Mutational analysis of a minibinder designed against LolD

The starting design was a 63-residue helical minibinder modelled against the lipoprotein-releasing system ATP-binding protein LolD from Planctomycetota. All structures and outcomes were computed rather than measured, with each effect judged by how a predicted interface scored.

Target sequence: MIRTRALYKDYPMGRDKLHVLRGVNLEVRRGEFLAIMGASGSGKSTLLHILGLLDRPDRGEVELEGQPVFHQSQARQDRIRNKEIGFVFQFYHLLPELNVEENVLLPEMVGNSLWNWVRRRKTTRRQAREVIESVGLEKQIHQRPATLSGGERQRVAIARALVQRPKLLLADEPTGNLDSVSGKVILDIFGRLNQAGQTIVMVTHDAKVAALAHRKLDLIDGKIQ

Starting design: MSEFEYLKYLFQQAVPKDKRKEFEKDYQELVKEFKKKGDTYDPELQREFFLALYERWKKYVKQ

This is the structural model for those sequences.
Amino acid sequence: MIRTRALYKDYPMGRDKLHVLRGVNLEVRRGEFLAIMGASGSGKSTLLHILGLLDRPDRGEVELEGQPVFHQSQARQDRIRNKEIGFVFQFYHLLPELNVEENVLLPEMVGNSLWNWVRRRKTTRRQAREVIESVGLEKQIHQRPATLSGGERQRVAIARALVQRPKLLLADEPTGNLDSVSGKVILDIFGRLNQAGQTIVMVTHDAKVAALAHRKLDLIDGKIQ
Amino acid sequence: MSEFEYLKYLFQQAVPKDKRKEFEKDYQELVKEFKKKGDTYDPELQREFFLALYERWKKYVKQ
Repeated sequence: MIRTRALYKDYPMGRDKLHVLRGVNLEVRRGEFLAIMGASGSGKSTLLHILGLLDRPDRGEVELEGQPVFHQSQARQDRIRNKEIGFVFQFYHLLPELNVEENVLLPEMVGNSLWNWVRRRKTTRRQAREVIESVGLEKQIHQRPATLSGGERQRVAIARALVQRPKLLLADEPTGNLDSVSGKVILDIFGRLNQAGQTIVMVTHDAKVAALAHRKLDLIDGKIQ
Repeated sequence: MSEFEYLKYLFQQAVPKDKRKEFEKDYQELVKEFKKKGDTYDPELQREFFLALYERWKKYVKQ
């Protein structure tokens, strides 16, 4: 469950401002799959990034489970981002020197104590393997990205987004870099995740992709239609 | 660029708390450098940025 109240976002354009979000209100219920539709430049990615605490609004509020997230301390916002929000982007961003399991575990790495990390690694590996299996990559768990297809690489990115068991899964054009066959596999995974109770917000310009969602919203020139 | 911020946050959790300001400076330096190279929304530039940030990140989590 996430809600926005009158979100505005501007970016500098030399001496002028680009008004990207112009009073956006939305609500996403727990277990809902929401598709946000819009053309390039409509503000849909900016909106998704604000929902994910990757950027701040200039005005308005975002509430996660009734709590205004941008009023929290920086440490609390970092924890929410890492533990409660998963991200899937069009470009999968996998580390070429790490295998599938290691890429998926990246959000679990904590650099401030090796003792805690070693102990968590055994139970965290079980969780990671379960997520890897859920996206159909159990046979590729030790492979590196260079030996994976684009669709397999995107499934690694989905598993990485899920490893912390996030309350909210945010997807920004997750099939935009894939052929139609590979893209269908990815969309089927999102459908199964949602059927299992995962809350999903996906931005896309493709009506076929949006047809999988429970609800669609159109974003035109920074406003919900 | 918001995807650069995601990449920073992806790596930042493994950086010791007392070194995160230094990592932030490395990140900002790379952002400035890559904005001069071209369109930061270009997929190849995104991949290059990711790998460059990874190389800098290794200094903080090695051993």

The binder met the target mainly through its first and third helices. Helix 1 laid Tyr6, Leu7, Leu10, Phe11 and Ala14 across a largely hydrophobic target surface that included Phe87, Phe89, Leu95, Leu106 and Met109. Helix 3 followed the target loop from Phe91 to Glu97, where the binder's Tyr54 made a hydrogen bond and its Lys58 a salt bridge. Each mutant was built on the running best, initially this design, and compared with it.

1. The first mutant carried histidine in place of Tyr6, which packed against the target's Leu54, Phe87 and Phe89, and phenylalanine in place of Tyr9, which lay against the target's Arg81. It was a poorer predicted binder. Phe9 added the target's Leu54 to its contacts, but His6 no longer reached Phe87, and the binder's Ser2 and Glu3 lost their hold on the target's His49 and Phe89. A smaller, more polar ring may have covered this hydrophobic patch less well, although the two mutations were not separated.

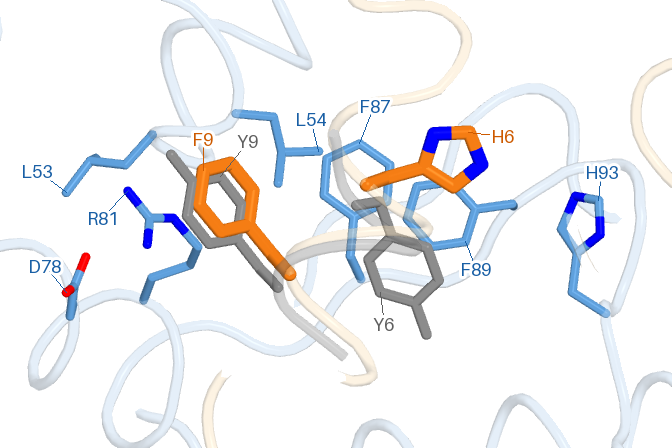
Histidine in place of Tyr6 and phenylalanine in place of Tyr9 (old side chains gray, new ones orange), with target residues including Leu54, Arg81, Phe87 and Phe89 in blue. Here and below, any dashes link polar atoms that lie close in one sampled model; the text follows the consensus of the predictions, so the two can differ.

2. Glutamate was introduced in place of Gln46, a helix 3 residue that only grazed the target's His93. The mutation was predicted to be deleterious. Glu46 hydrogen-bonded to His93 and the binder's Tyr41 reached the target's Phe91, but the backbone hydrogen bond between the binder's Gln13 and the target's Gly111 disappeared. The cost of partly burying a negative charge may have outweighed the new contacts.

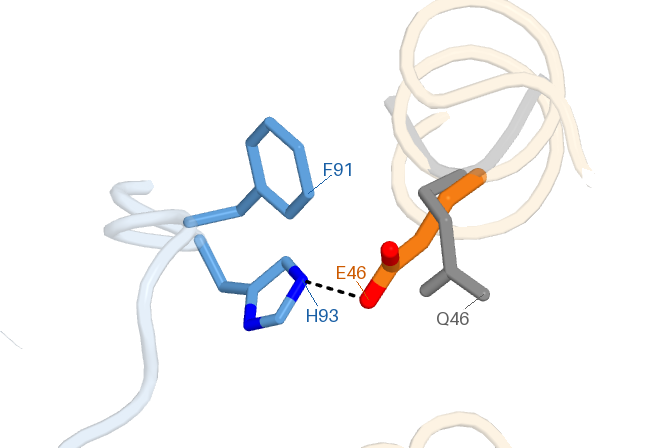
Glutamate in place of Gln46, with the target's Phe91 and His93.

3. Near the end of helix 1, proline was put in place of Gln13, which packed on the target's Asn82 and shared a backbone hydrogen bond with its Gly111. This mutant was superior by the score and became the running best. Pro13 kept both contacts, while the binder's Phe11 gained the target's Leu106 and its Gln12 hydrogen-bonded to the target's Asp78. An unfavorable approach of the binder's Glu3 to the target's Asp172 also vanished. Proline restricts the backbone and may have fixed the helix end in a shape that suited the target.

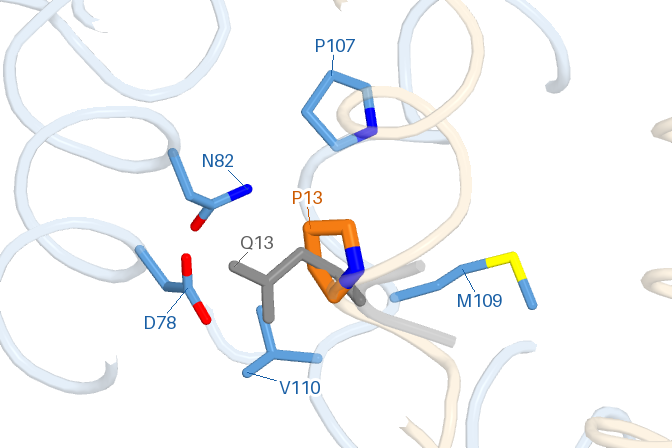
Proline in place of Gln13, with target residues including Asp78, Asn82 and Met109.

4. Valine in place of Tyr9 was combined with tyrosine in place of Trp57. The old residues packed, respectively, on the target's Arg81 and on its Leu106 and Met109. A much weaker binder was predicted. Val9 still touched Arg81, but Tyr57 lost Leu106 and scarcely reached Met109, and the binder's Pro13 lost its backbone bond to the target's Gly111. Both mutations reduced hydrophobic bulk, and valine is also a poor helix former, so either could have been responsible.

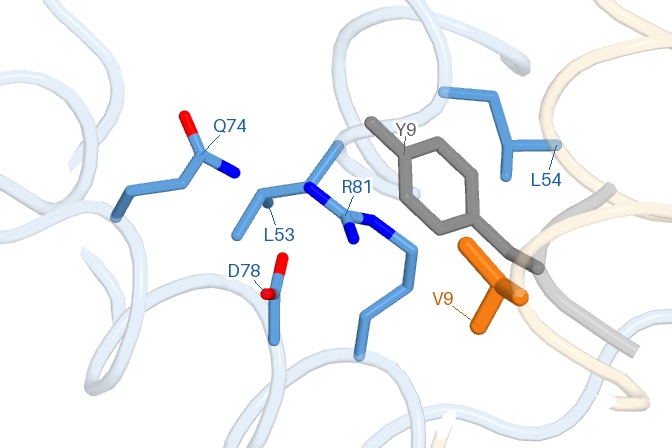
Valine in place of Tyr9, with target residues including Leu54, Asp78 and Arg81.

5. Proline was tested in place of Ala14, which packed on the target's Met109 and was hydrogen-bonded to it backbone to backbone. The mutation was predicted to be strongly deleterious, and the binder could not be placed with confidence. Proline lacks an amide hydrogen and, directly after Pro13, probably distorted a backbone that had fitted closely against the target.

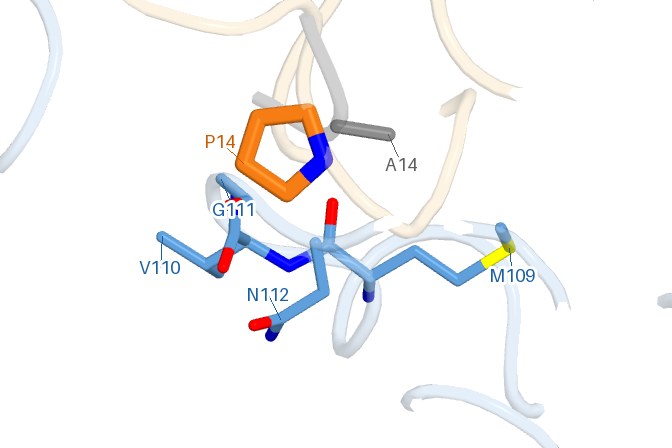
Proline in place of Ala14, laid onto the earlier design's pose, with the target's Met109, Val110, Gly111 and Asn112.

6. The next mutant had glutamate in place of Leu10, a helix 1 residue resting on the target's Leu106 and Arg160. It was far inferior by the score, and no reliable binding arrangement emerged. Although the arginine might seem to invite an acidic partner, the site probably required a nonpolar side chain that could be buried against Leu106.

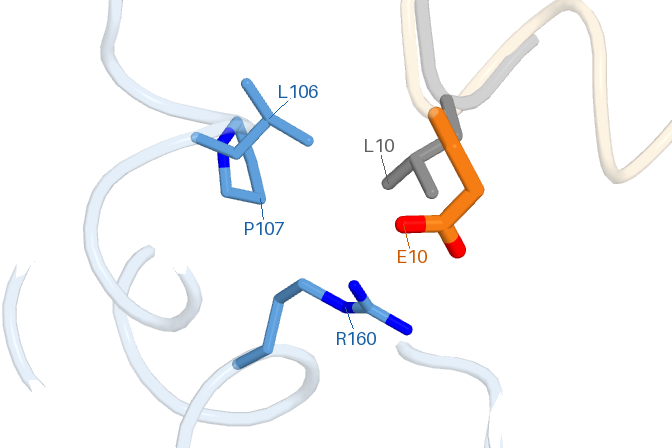
Glutamate in place of Leu10, with the target's Leu106, Pro107 and Arg160.

7. Valine was placed in helix 3 in place of Leu51, which touched the target's Pro96. The predicted effect was neutral, and the running best stood. Val51 maintained the contact, suggesting that a shorter aliphatic side chain was enough here.

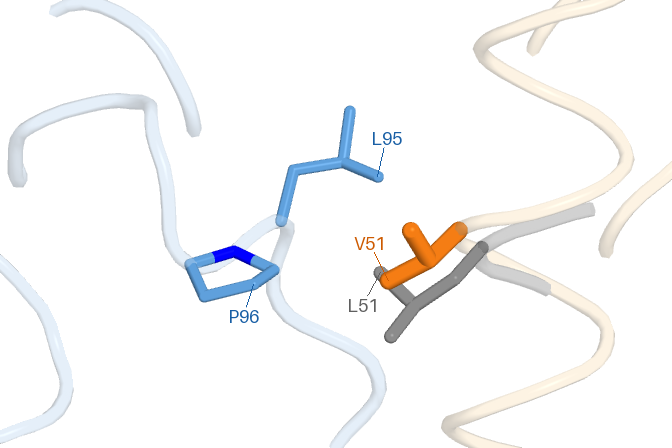
Valine in place of Leu51, with the target's Leu95 and Pro96.

8. Lysine in place of Glu5 reversed the charge of a helix 1 residue that merely brushed the target's Leu54. The mutant scored about level with the running best and was not retained. Lys5 did form a salt bridge with the target's Asp55, but ion pairs at the rim of an interface compete with water, which may explain why it added so little.

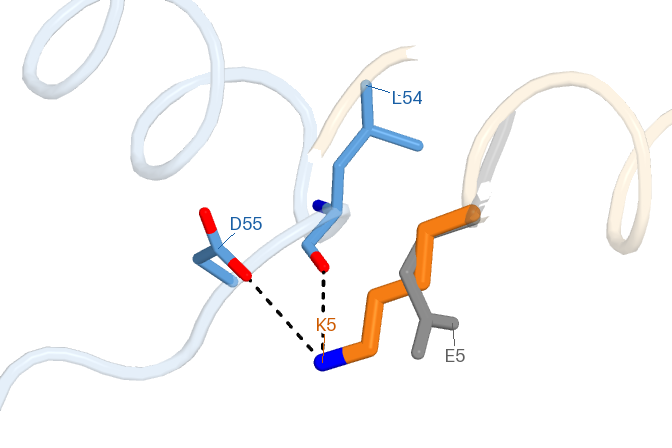
Lysine in place of Glu5, with the target's Leu54 and Asp55.

9. Leucine in place of Ala14, the partner of the target's Met109, was paired with methionine in place of Leu51, the partner of its Pro96. The pair was expected to give a far weaker binder. Leu14 packed on the target's Leu106 and Met109 but lost the backbone hydrogen bond, and Met51 found no stable contact. The binder shifted, and its Phe11, Gln12 and Pro13 parted from the target's Leu106, Asp78 and Asn82, respectively. Crowding at position 14 would fit both this result and that with proline, though methionine may have contributed.

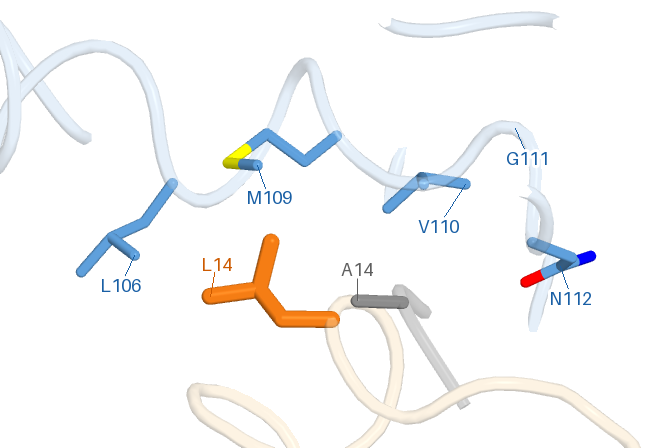
Leucine in place of Ala14, with target residues including Leu106, Met109 and Gly111.

10. This mutant had aspartate in place of Glu3, which lay on the target's Phe89 from the binder's N-terminal loop, and leucine in place of Phe50, which covered the target's His93, Leu94 and Leu95. Together they were predicted to be beneficial, and both joined Pro13 in the new running best. Asp3 kept Phe89 while packing on and hydrogen-bonding to His93, which the binder's Tyr6 now touched as well. Leu50 gave up only Leu94. The smaller side chains may have let the binder settle around His93, but neither could be credited alone.

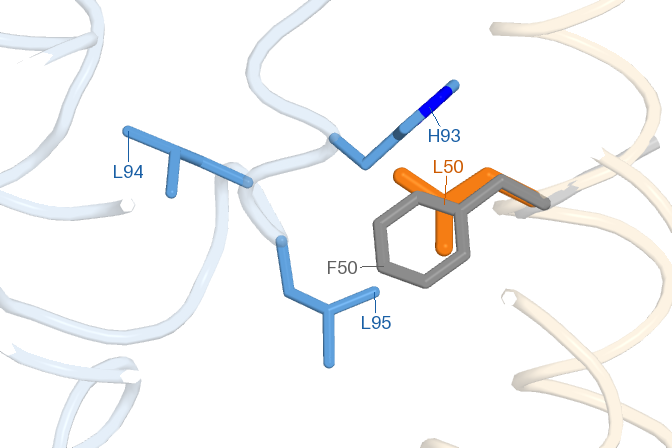
Leucine in place of Phe50, with the target's His93, Leu94 and Leu95.

11. Tyrosine in place of Leu50 and asparagine in place of Trp57 altered the helix 3 residues that packed on the target's His93 and Leu95 and on its Met109, respectively. The result was a much poorer predicted binder whose position on the target was uncertain. Phenylalanine had been accommodated at position 50, so an aromatic ring alone was an unlikely cause. The added hydroxyl, the loss of tryptophan's broad nonpolar face, or both could have been responsible.

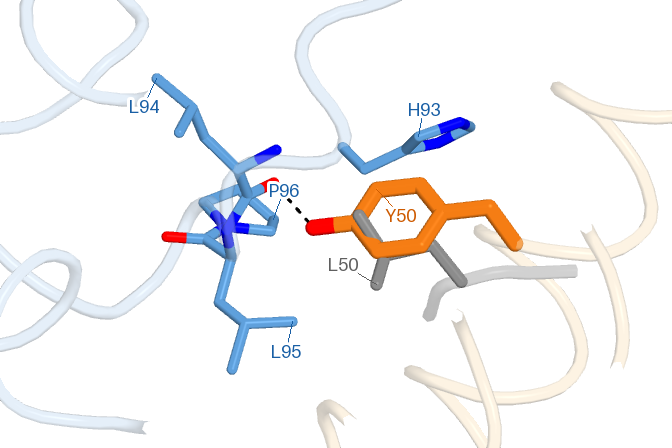
Tyrosine in place of Leu50, with the target's His93, Leu94, Leu95 and Pro96.

12. Histidine was tried in place of Tyr54, which packed on the target's Leu95 and Glu97 and hydrogen-bonded to the latter. The mutation was predicted to be neutral and was not carried forward. His54 retained both packing contacts without the hydrogen bond, and the binder's Pro13 gained the target's Val110. The ring therefore seemed to matter more than the hydroxyl.

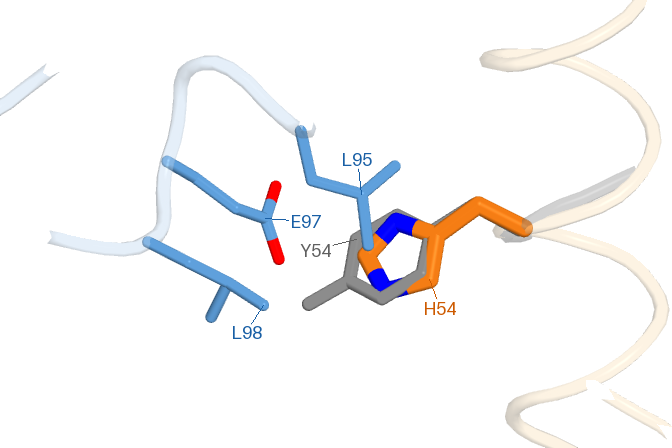
Histidine in place of Tyr54, with the target's Leu95, Glu97 and Leu98.

13. Leucine in place of Gln12, which hydrogen-bonded to the target's Asp78, was combined with asparagine in place of Tyr54, which contacted the target's Leu95 and Glu97. By the score, this mutant was greatly inferior. Leu12 had no lasting partner, Asn54 kept only Leu95, and the salt bridge from the binder's Arg20 to Asp78 was lost. New packing elsewhere, including the binder's Pro16 on the target's Asn112, did not compensate. Weakened pairing with either acidic target residue could have explained the decline.

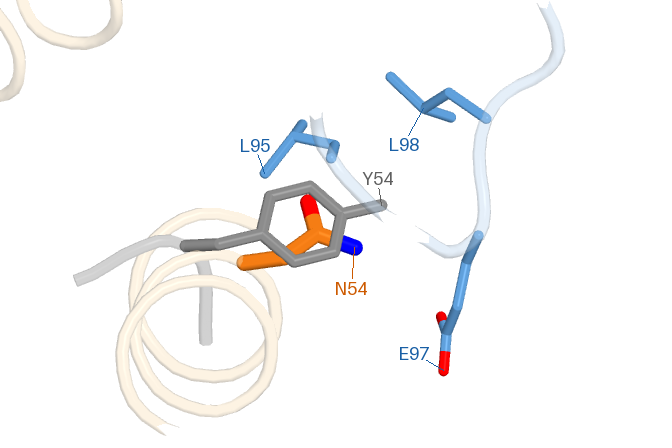
Asparagine in place of Tyr54, with the target's Leu95, Glu97 and Leu98.

14. Valine in place of Gln12 was then examined alone, again changing the hydrogen-bond partner of the target's Asp78. It was expected to be a much weaker binder. Like leucine, Val12 made no consistent contact, and the binder's Arg20 again lost its salt bridge, despite new packing on the target's Val110 and Asn112. Both nonpolar replacements thus pointed to a need for a hydrogen-bond donor facing Asp78.

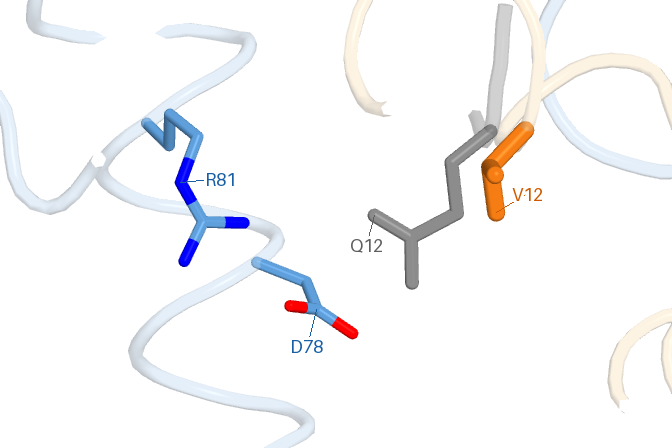
Valine in place of Gln12, with the target's Asp78 and Arg81.

15. Aspartate was introduced in place of Gln46, which by now both packed on and hydrogen-bonded to the target's His93. The predicted effect was severely deleterious, with no dependable model of the complex. Taken with the earlier glutamate mutant, this suggested that a negative charge was poorly suited here, perhaps more so on a shorter side chain and with the binder's Asp3 already engaging His93.

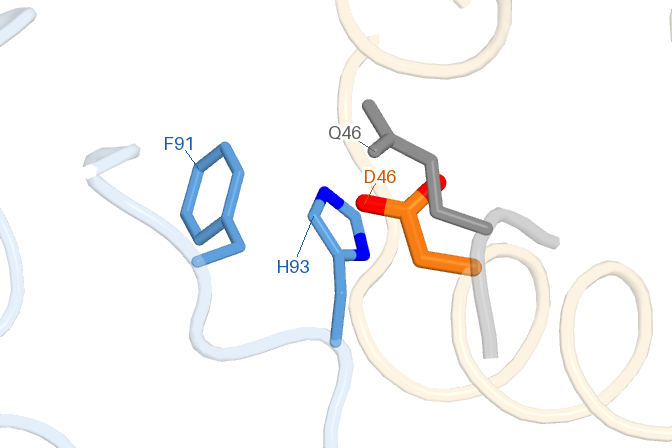
Aspartate in place of Gln46, with the target's Phe91 and His93.

16. Arginine was put in place of Leu7, which packed on the target's His93 from helix 1. This made a far poorer predicted binder that could not be confidently positioned. A long, charged side chain was probably hard to accommodate where the compact leucine had fitted.

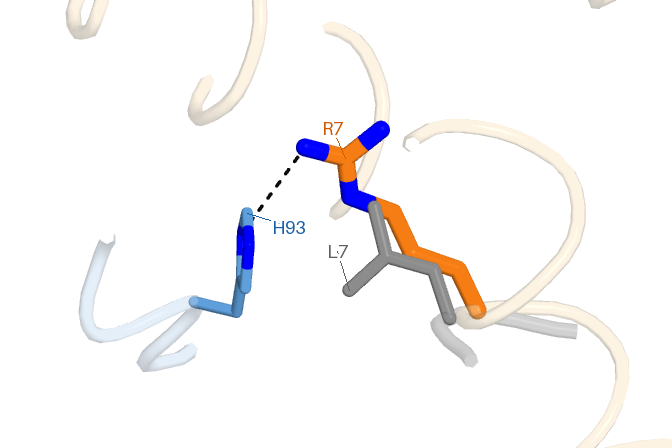
Arginine in place of Leu7, with the target's His93.

17. Glutamate in place of Pro16, a loop residue in faint contact with the target's Gly111, was paired with tryptophan in place of Leu50, which rested on the target's His93 and Leu95. The combination was predicted to be highly deleterious, and the binder's placement was again unreliable. Tryptophan, like tyrosine, may have been too large for position 50, but removing the proline could also have loosened the loop after helix 1.

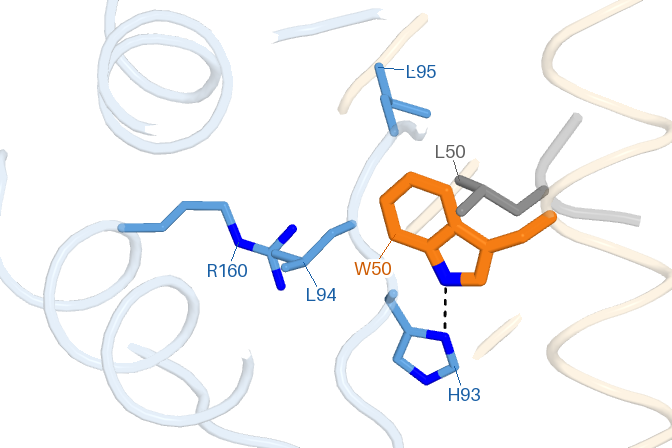
Tryptophan in place of Leu50, with the target's His93, Leu94, Leu95 and Arg160.

The best design overall was mutant 10, which carried aspartate in place of Glu3, proline in place of Gln13 and leucine in place of Phe50. It was far superior to the starting design by the score, and its interface was predicted with confidence.

Final design: MSDFEYLKYLFQPAVPKDKRKEFEKDYQELVKEFKKKGDTYDPELQREFLLALYERWKKYVKQ

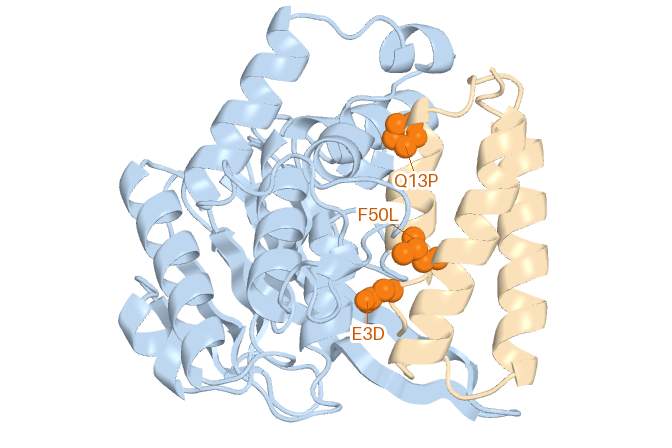
The final complex, with the target in pale blue, the binder in pale orange and the side chains that differ from the start as orange spheres.

The predictions favored a binder that covered the target's hydrophobic surface with closely fitted side chains. Leu7 against the target's His93 and Leu10 against its Leu106 and Arg160 appeared essential as nonpolar contacts. Large aromatics at binder positions 6, 9 and 57 and leucine at position 50 were also preferred, although that evidence came only from paired mutations. At the end of helix 1, proline at position 13 followed by a small alanine best supported the backbone hydrogen bonds to the target's Gly111 and Met109.

Among polar contacts, the predictions favored the binder's Gln12 and Arg20 facing the target's Asp78, and a neutral Gln46, together with Asp3, at the target's His93. Binder positions 5, 51 and 54 allowed some variation, accepting lysine, valine and histidine, respectively. The changes to avoid were a charge at position 7 or 10, an acid at 46, a nonpolar residue at 12, proline at 14 and, less certainly, added bulk at 14 or anything larger than phenylalanine at 50.